Mutations in an antibody Fv designed against a GPW/gp25 family protein

The target is a GPW/gp25 family protein from Kordiimonadales: MVTLEEDIVQSLIILLGTTPGERPMRPDYGCDLHRYLFEELDDSLCRYLRNLIQIAINRYEPRIDLNSVEYRADTAIGLIEFDIVYSVRTTSKVGNIVYPLYLEGGQPA

The starting Fv, with VH and VL each numbered sequentially, is: VH: QVQLQQSGAELARPGASVKLSCKASGYTFTSYTIQWLKQRPGQGLEWIGAIVPKNGITKFTQKFKDKATLTADKSSTTAYMQLSSLASEDSAVYYCARLDIYLLNLDYWGQGTTLTVSS VL: QAVVTQESALTTSPGETVTLTCRSSTGAGFFRRRVNWVQEKPDHLFTGLIGGTSNRFPGVPARFSGSLIGDKAALIITGAQTEDEAIYFCALVSILRAVFGGGTKLTVL

A model of the two together, with the target as the first chain:
Amino acid sequence: MVTLEEDIVQSLIILLGTTPGERPMRPDYGCDLHRYLFEELDDSLCRYLRNLIQIAINRYEPRIDLNSVEYRADTAIGLIEFDIVYSVRTTSKVGNIVYPLYLEGGQPA
Amino acid sequence: QVQLQQSGAELARPGASVKLSCKASGYTFTSYTIQWLKQRPGQGLEWIGAIVPKNGITKFTQKFKDKATLTADKSSTTAYMQLSSLASEDSAVYYCARLDIYLLNLDYWGQGTTLTVSS
Amino acid sequence: QAVVTQESALTTSPGETVTLTCRSSTGAGFFRRRVNWVQEKPDHLFTGLIGGTSNRFPGVPARFSGSLIGDKAALIITGAQTEDEAIYFCALVSILRAVFGGGTKLTVL
């Protein structure tokens, strides 16, 4: 049996890891992060992906209020870490997860 | 039930190489990174590097990037650290620890492997 | 490069509340959500206590708590017990990096 907080964490991981269209019964579900795996890692891309994450969470995880999505990039290895901070509506508890995105186009030559 | 079982004590000569192992069990191996640390007697913990077993990406401190090599085998759920060109300053206890990729929880540690480098 | 600073030693008595602190040179933003506390007991026994700065791991006694106090992270032991005598490390973590403080030796007399 998972707690409410644990179930929300699992739901967010699944949401952000799902490409829209992967679920035939829910074709809009997901977050289209993998579309950008071959882009160059820069601040403009990070801000755009952060926006996609905000939209997906606000649309598909109604149990929380999203407080912030911050990011930190490591261009040498092509990693973006998204810090996602939220409040659980029913308990007012603050939750935080980190979601990693590994870009292939950002790898060193 | 979560366990990180490290390989046994090692005795090595200067200039040799050694490969240390960290066998993970009781959890989804690819949902965590493996962190490697060094502790010399009476000293604190020194971070060596980490590996993401899911995709093989590694990172090291500058001090260890030419000393250590990290690998992970998803099928055996085992992480490895190879230390090369051993010198006396490499004598230490070496730990692996897991870090949850999403929650950043550094909750379970291996028991440590003692490496002694002597001439 | 971040530097994590802790008290070298503290002494308390059974039943007392003791606070261990941890400060990062890189400031509060990154620090707020990425602190772990780890206990080292004799014979090199390492156990995680707290992650996400304030989230106690399953099985960790309730007397251990984590918080932010000003610009420092804190491990608070409410009602210290003799078995709490140990070295406590603070770590500032990311997916592929962990920066450890020097550890605080807690003596319980």

All structures and binding effects described here are computed, not measured.

The first candidate combines VH p.Ile101Pro and VL p.Phe31Thr, and under these mutations predicted binding is far worse. VH Ile101, in CDR-H3, packs against target Pro100, while VL Phe31, in CDR-L1, has no consistent contact. The mutant cannot be placed reliably on the target, so its contacts offer no explanation. The starting design remains the current lead.

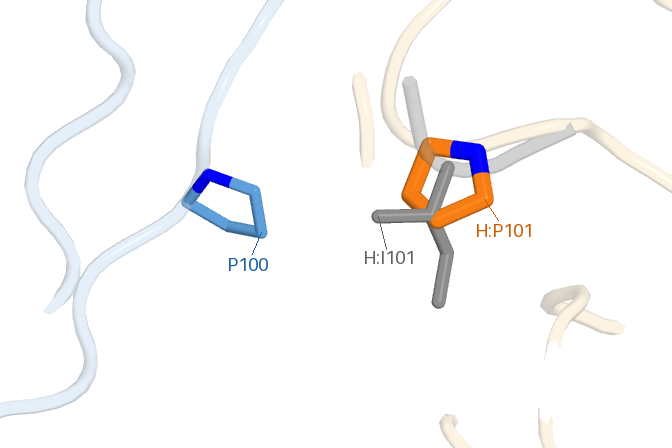
VH p.Ile101Pro near target Pro100, overlaid on the starting pose, with the old side chain gray, the new one orange and target residues blue. Dashes in these pictures mark polar contacts in a single prediction; only those that persist from model to model count as bonds in the text.

As a result of VH p.Ile101Pro with VL p.Val35Ala and p.Ile95Thr, predicted affinity is gained. In CDR-L3, VL Thr95 keeps the isoleucine's backbone hydrogen bond to target Glu81 and trades packing on Glu81 and Pro100 for another hydrogen bond to Glu81. A hydroxyl suits an acidic neighbor, which may explain the gain, although no mutation is tested alone. VH Pro101 only grazes target Val98 and Pro100, VL position 35 makes no regular contact either way, and VL Arg34 loses its salt bridge to target Asp83. This candidate becomes the current lead.

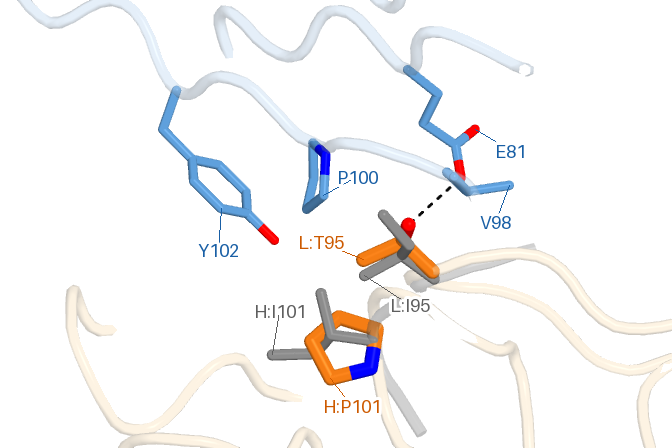
VL p.Ile95Thr and VH p.Ile101Pro with target Glu81, Val98 and Pro100.

Swapped into the current lead, VH p.Val52Tyr and VL p.Phe30Arg severely impair modelled binding. In CDR-H2, VH Tyr52 rests on target Tyr102 just as the valine does. In CDR-L1, however, a phenylalanine packed against target Arg72 and Asp83 gives way to a positive charge beside Arg72. Repulsion is a plausible cost, and new packing between VL Thr95 and target Pro100 does not rescue the candidate.

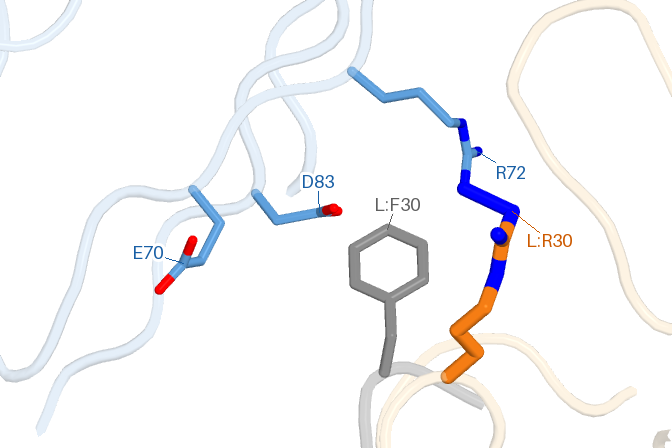
VL p.Phe30Arg with target Glu70, Arg72 and Asp83.

Introducing VH p.Lys59Arg, p.Tyr102Trp and p.Leu104Pro greatly lowers predicted affinity. In CDR-H2, VH Lys59 forms a salt bridge with target Asp74, whereas the arginine reaches the backbone of target Ile77 and Leu103 and packs on Ile77. In CDR-H3, VH Trp102 keeps the tyrosine's contact with target Ile13 and its backbone hydrogen bond to Val98, but loses Tyr99 and Pro100. VH Pro104 scarcely reaches target Val98, which the leucine covers. The pose shifts, with VL Arg34 moving onto Val98 and VH Val52 leaving target Tyr102. The lost charge pair and hydrophobic packing may both contribute, and the current lead stands.

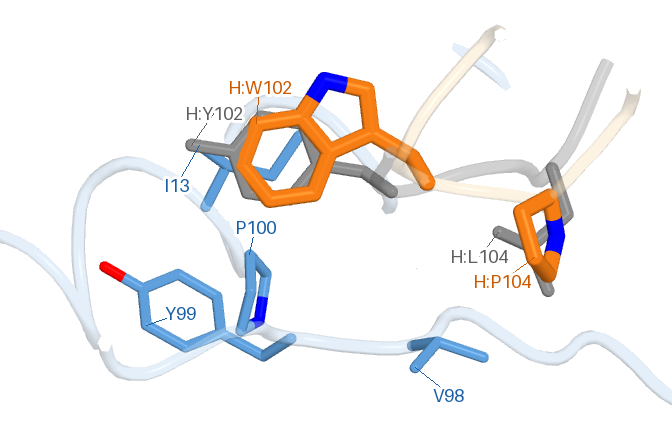
VH p.Tyr102Trp and p.Leu104Pro with target Ile13, Val98, Tyr99 and Pro100.

Under VH p.Pro101Tyr and p.Leu104Tyr, computed binding is much worse. In the current lead, both CDR-H3 positions lie by target Val98, the proline lightly and the leucine in firm contact. Two aromatic rings may be too bulky here, but no dependable pose emerges to confirm that. Neither is kept.

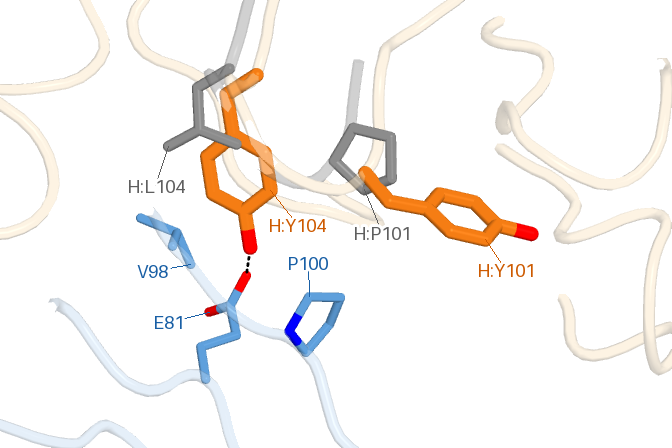
VH p.Leu104Tyr and p.Pro101Tyr with target Glu81, Val98 and Pro100.

With VH p.Thr58Glu, VL p.Arg34Leu and VL p.Ser94His, much of the predicted affinity is lost. VH Thr58 brushes target Ile77, VL Ser94 brushes Arg72 and Glu81, and VL Arg34 sits near the like charge of Arg72. Removing that charge might seem helpful, but it also removes a potential partner for target Glu81 and Asp83. The mutant's placement is too uncertain to show which change matters, and all three are dropped.

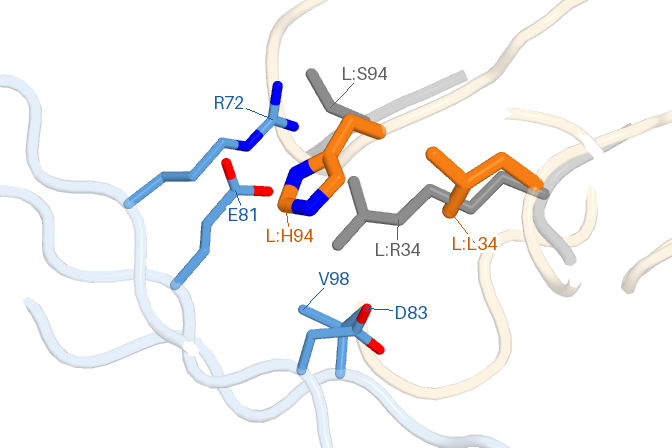
VL p.Arg34Leu and p.Ser94His overlaid on the current lead's pose, with target Arg72, Glu81 and Asp83.

Placed in the current lead, VH p.Ile57Tyr, p.Leu103Ile and p.Leu104Val sharply weaken predicted binding. Each replaces a packing residue: VH Ile57 lies on target Ile77 and Tyr102, VH Leu103 on the helical Val9, and VH Leu104 on Val98. Isoleucine and valine are still hydrophobic but branch closer to the backbone, so shape may matter as much as polarity. Without a reliable pose this remains an inference, and the candidate is set aside.

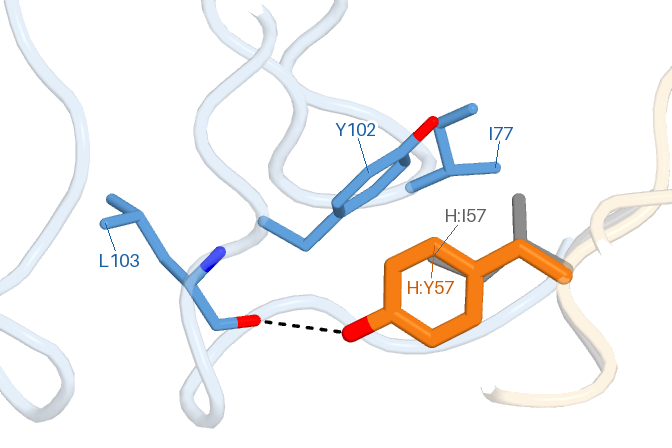
VH p.Ile57Tyr with target Ile77, Tyr102 and Leu103.

Introducing VH p.Pro101Leu and VL p.Arg33His lowers modelled affinity. VH Leu101 touches target Val98 and Pro100 as lightly as the proline does. In CDR-L1, VL His33 preserves the arginine's packing on target Val85 and Asn96 and adds a backbone hydrogen bond to Asn96. Elsewhere, VH Val52 loses its packing on target Tyr102. These mixed changes do not clearly explain the decline, and the current lead is retained.

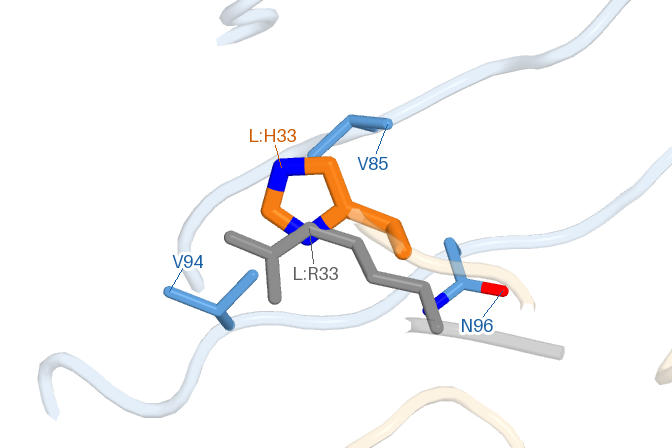
VL p.Arg33His with target Val85, Val94 and Asn96.

Under VL p.Phe30Asp, p.Arg34Ser and p.Leu96Tyr, binding is predicted to be far worse. VL Tyr96, in CDR-L3, packs on target Leu79 and Glu81, where the leucine only skims Ile77 and Leu79. However, VL Asp30 gives up the phenylalanine's packing on target Arg72 and Asp83, and VL Ser34 has no lasting contact. VL Arg33 now lies against Asp83, close to the like charge of Arg72. The rearranged CDR-L1 may cost more than the tyrosine offers, and none of the mutations is carried forward.

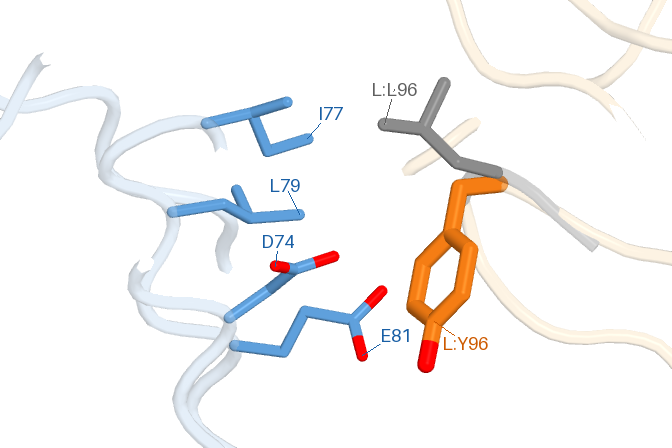
VL p.Leu96Tyr with target Ile77, Leu79 and Glu81.

As a result of VH p.Leu103Tyr with VL p.Ser94Gly and p.Thr95Ile, computed affinity falls steeply. VH Tyr103 loses the leucine's hold on target Val9, and the Fv adopts a different pose. VL Gly94 sits loosely by target Phe38 and Glu39, while VL Ile95 packs on Tyr36 and Tyr48 and makes a backbone hydrogen bond to Glu39, leaving Glu81 behind. Isoleucine at this position is compatible with the starting pose, so that reversion alone is unlikely to explain the move. The current lead is unchanged.

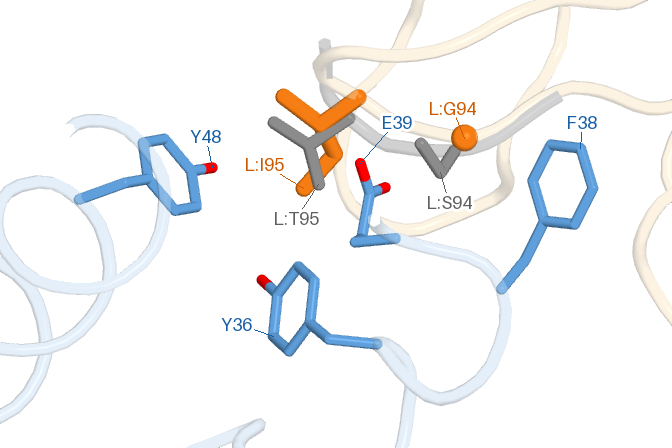
VL p.Thr95Ile and p.Ser94Gly, with the earlier binder overlaid on the new pose, near target Tyr36, Phe38, Glu39 and Tyr48.

Swapped into the current lead, VH p.Leu103Trp and VL p.Arg34Ser badly impair predicted binding. VH Trp103 still packs on target Val9, but the pose shifts, perhaps to accommodate its larger ring. VL Ser34 again finds no steady partner, so removing the positive charge near target Arg72 is not enough to help this pair. Both mutations are discarded.

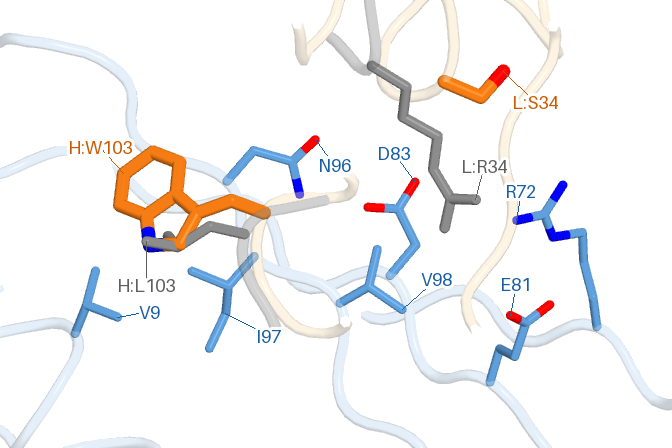
VH p.Leu103Trp and VL p.Arg34Ser with target Val9, Arg72, Glu81 and Asp83.

Introducing VL p.Arg33Gln and p.Arg97Asp raises predicted affinity. VL Gln33 touches target Val85 and Asn96 more lightly than the arginine, and position 97, in CDR-L3, has no consistent contact before or after. The visible gains lie nearby: VL Ser94 forms a hydrogen bond to target Arg72, and VL Arg34 pairs with Glu81 and Asp83. Less positive charge in these arginine-rich loops may help them settle near Arg72, though the two effects cannot be separated. This becomes the current lead.

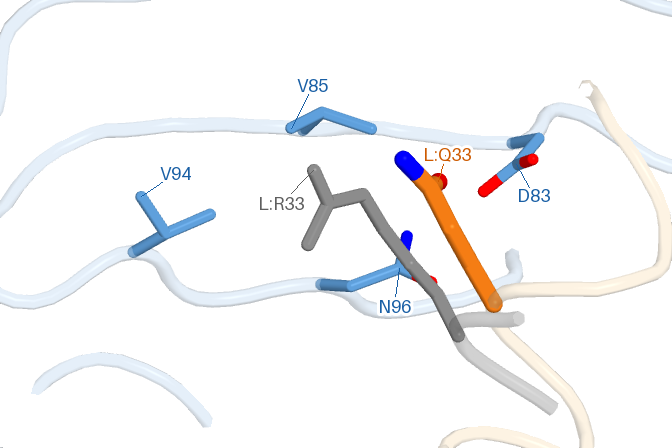
VL p.Arg33Gln with target Asp83, Val85 and Asn96.

Under VH p.Asn55Ser with VL p.Phe30Val and p.Arg34Phe, modelled binding is worse. VH Ser55 loses a faint contact with target Tyr102, and VL Val30 loses the packing that the phenylalanine now makes on target Glu70. VL Phe34 rests on target Asn96 but cannot replace the arginine's salt bridges to Glu81 and Asp83, plausibly the main cost. New contacts from VL Arg32 to target Asn96 and from VL Thr95 to Pro100 do not compensate, so the current lead stays.

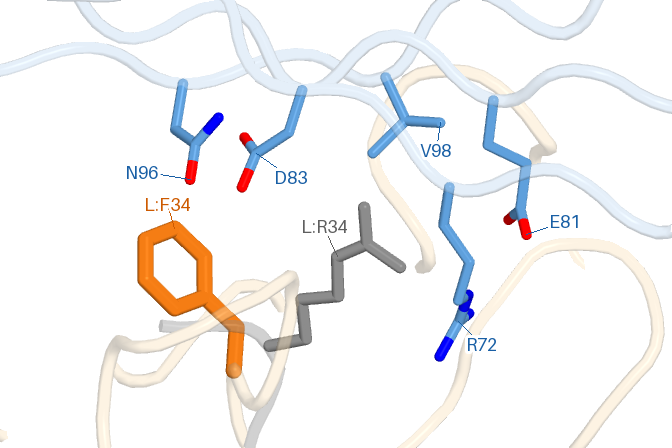
VL p.Arg34Phe with target Glu81, Asp83 and Asn96.

As a result of VH p.Thr33Ser and VL p.Phe31Thr, the Fv gains predicted affinity. VH position 33, in CDR-H1, has no regular target contact with either residue. VL Thr31 gives up the packing that Phe31 has acquired on target Arg72, while VL Thr95 gains packing on Leu79. The benefit may be indirect, as the contacts explain little. VH Pro101 and VL Thr31, the pair that fares poorly in the first candidate, now coexist, suggesting that their effect depends on the surrounding sequence. Both new mutations join the current lead.

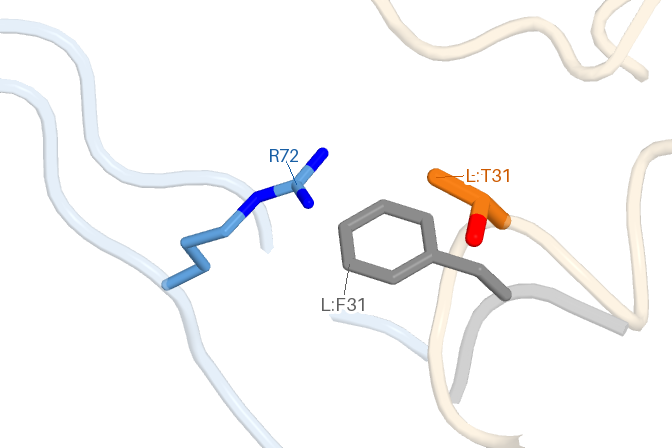
VL p.Phe31Thr with target Arg72.

Placed in the current lead, VL p.Phe30Asp and p.Thr95His greatly impair computed binding. VL Asp30 forms a salt bridge with target Arg72, where the phenylalanine no longer has a steady contact. VL His95 keeps the hydrogen bonds to target Glu81 and adds packing on Val98 and Pro100, but loses Leu79. VL Arg34 gains a salt bridge to Glu81 while pressing against the like-charged Arg72. That crowding may be costly, but the contacts do not fully explain so large a drop, and the candidate is not kept.

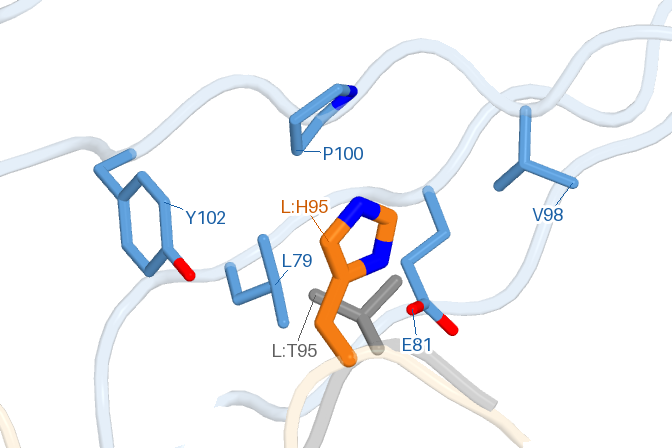
VL p.Thr95His with target Leu79, Glu81, Val98 and Pro100.

The best design carries VH p.Thr33Ser and p.Ile101Pro with VL p.Phe31Thr, p.Arg33Gln, p.Val35Ala, p.Ile95Thr and p.Arg97Asp. It is predicted to bind far better than the starting Fv, with a confidently modelled interface. Its sequence is: VH: QVQLQQSGAELARPGASVKLSCKASGYTFTSYSIQWLKQRPGQGLEWIGAIVPKNGITKFTQKFKDKATLTADKSSTTAYMQLSSLASEDSAVYYCARLDPYLLNLDYWGQGTTLTVSS VL: QAVVTQESALTTSPGETVTLTCRSSTGAGFTRQRANWVQEKPDHLFTGLIGGTSNRFPGVPARFSGSLIGDKAALIITGAQTEDEAIYFCALVSTLDAVFGGGTKLTVL

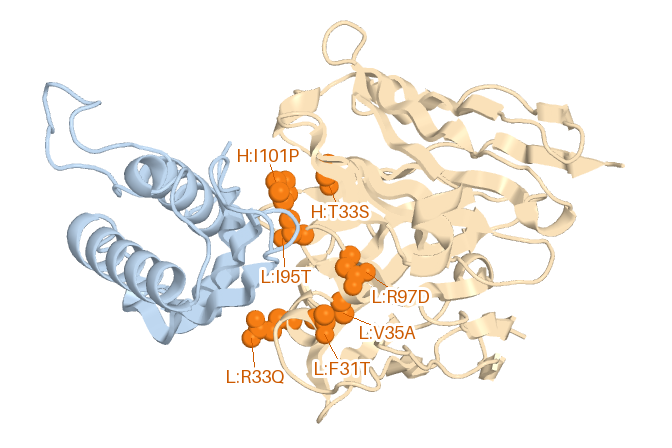
The final complex, with the target pale blue, the binder pale orange and side chains that differ from the start as orange spheres.

On the target's hydrophobic surface, the predictions favor keeping the original side chains. VH Tyr102 packs on target Ile13, Tyr99 and Pro100 and pairs with the Val98 backbone. VH Leu103 and Leu104 cover target Val9 and Val98, and VH Ile57 lies on target Ile77 and Tyr102. On the charged strands, the favored residues are VH Lys59 for target Asp74, VL Arg34 for Asp83, and small hydroxyl side chains at VL Ser94 for Arg72 and VL Thr95 for Glu81 and neighboring Leu79.

The predictions argue against bulkier residues at VH positions 101 to 104, replacing VL Phe30 or Arg34, and adding positive charge beside target Arg72. Every candidate changes several residues, so these preferences are inferred from combinations, and an added hydrogen bond or salt bridge does not by itself ensure better predicted binding.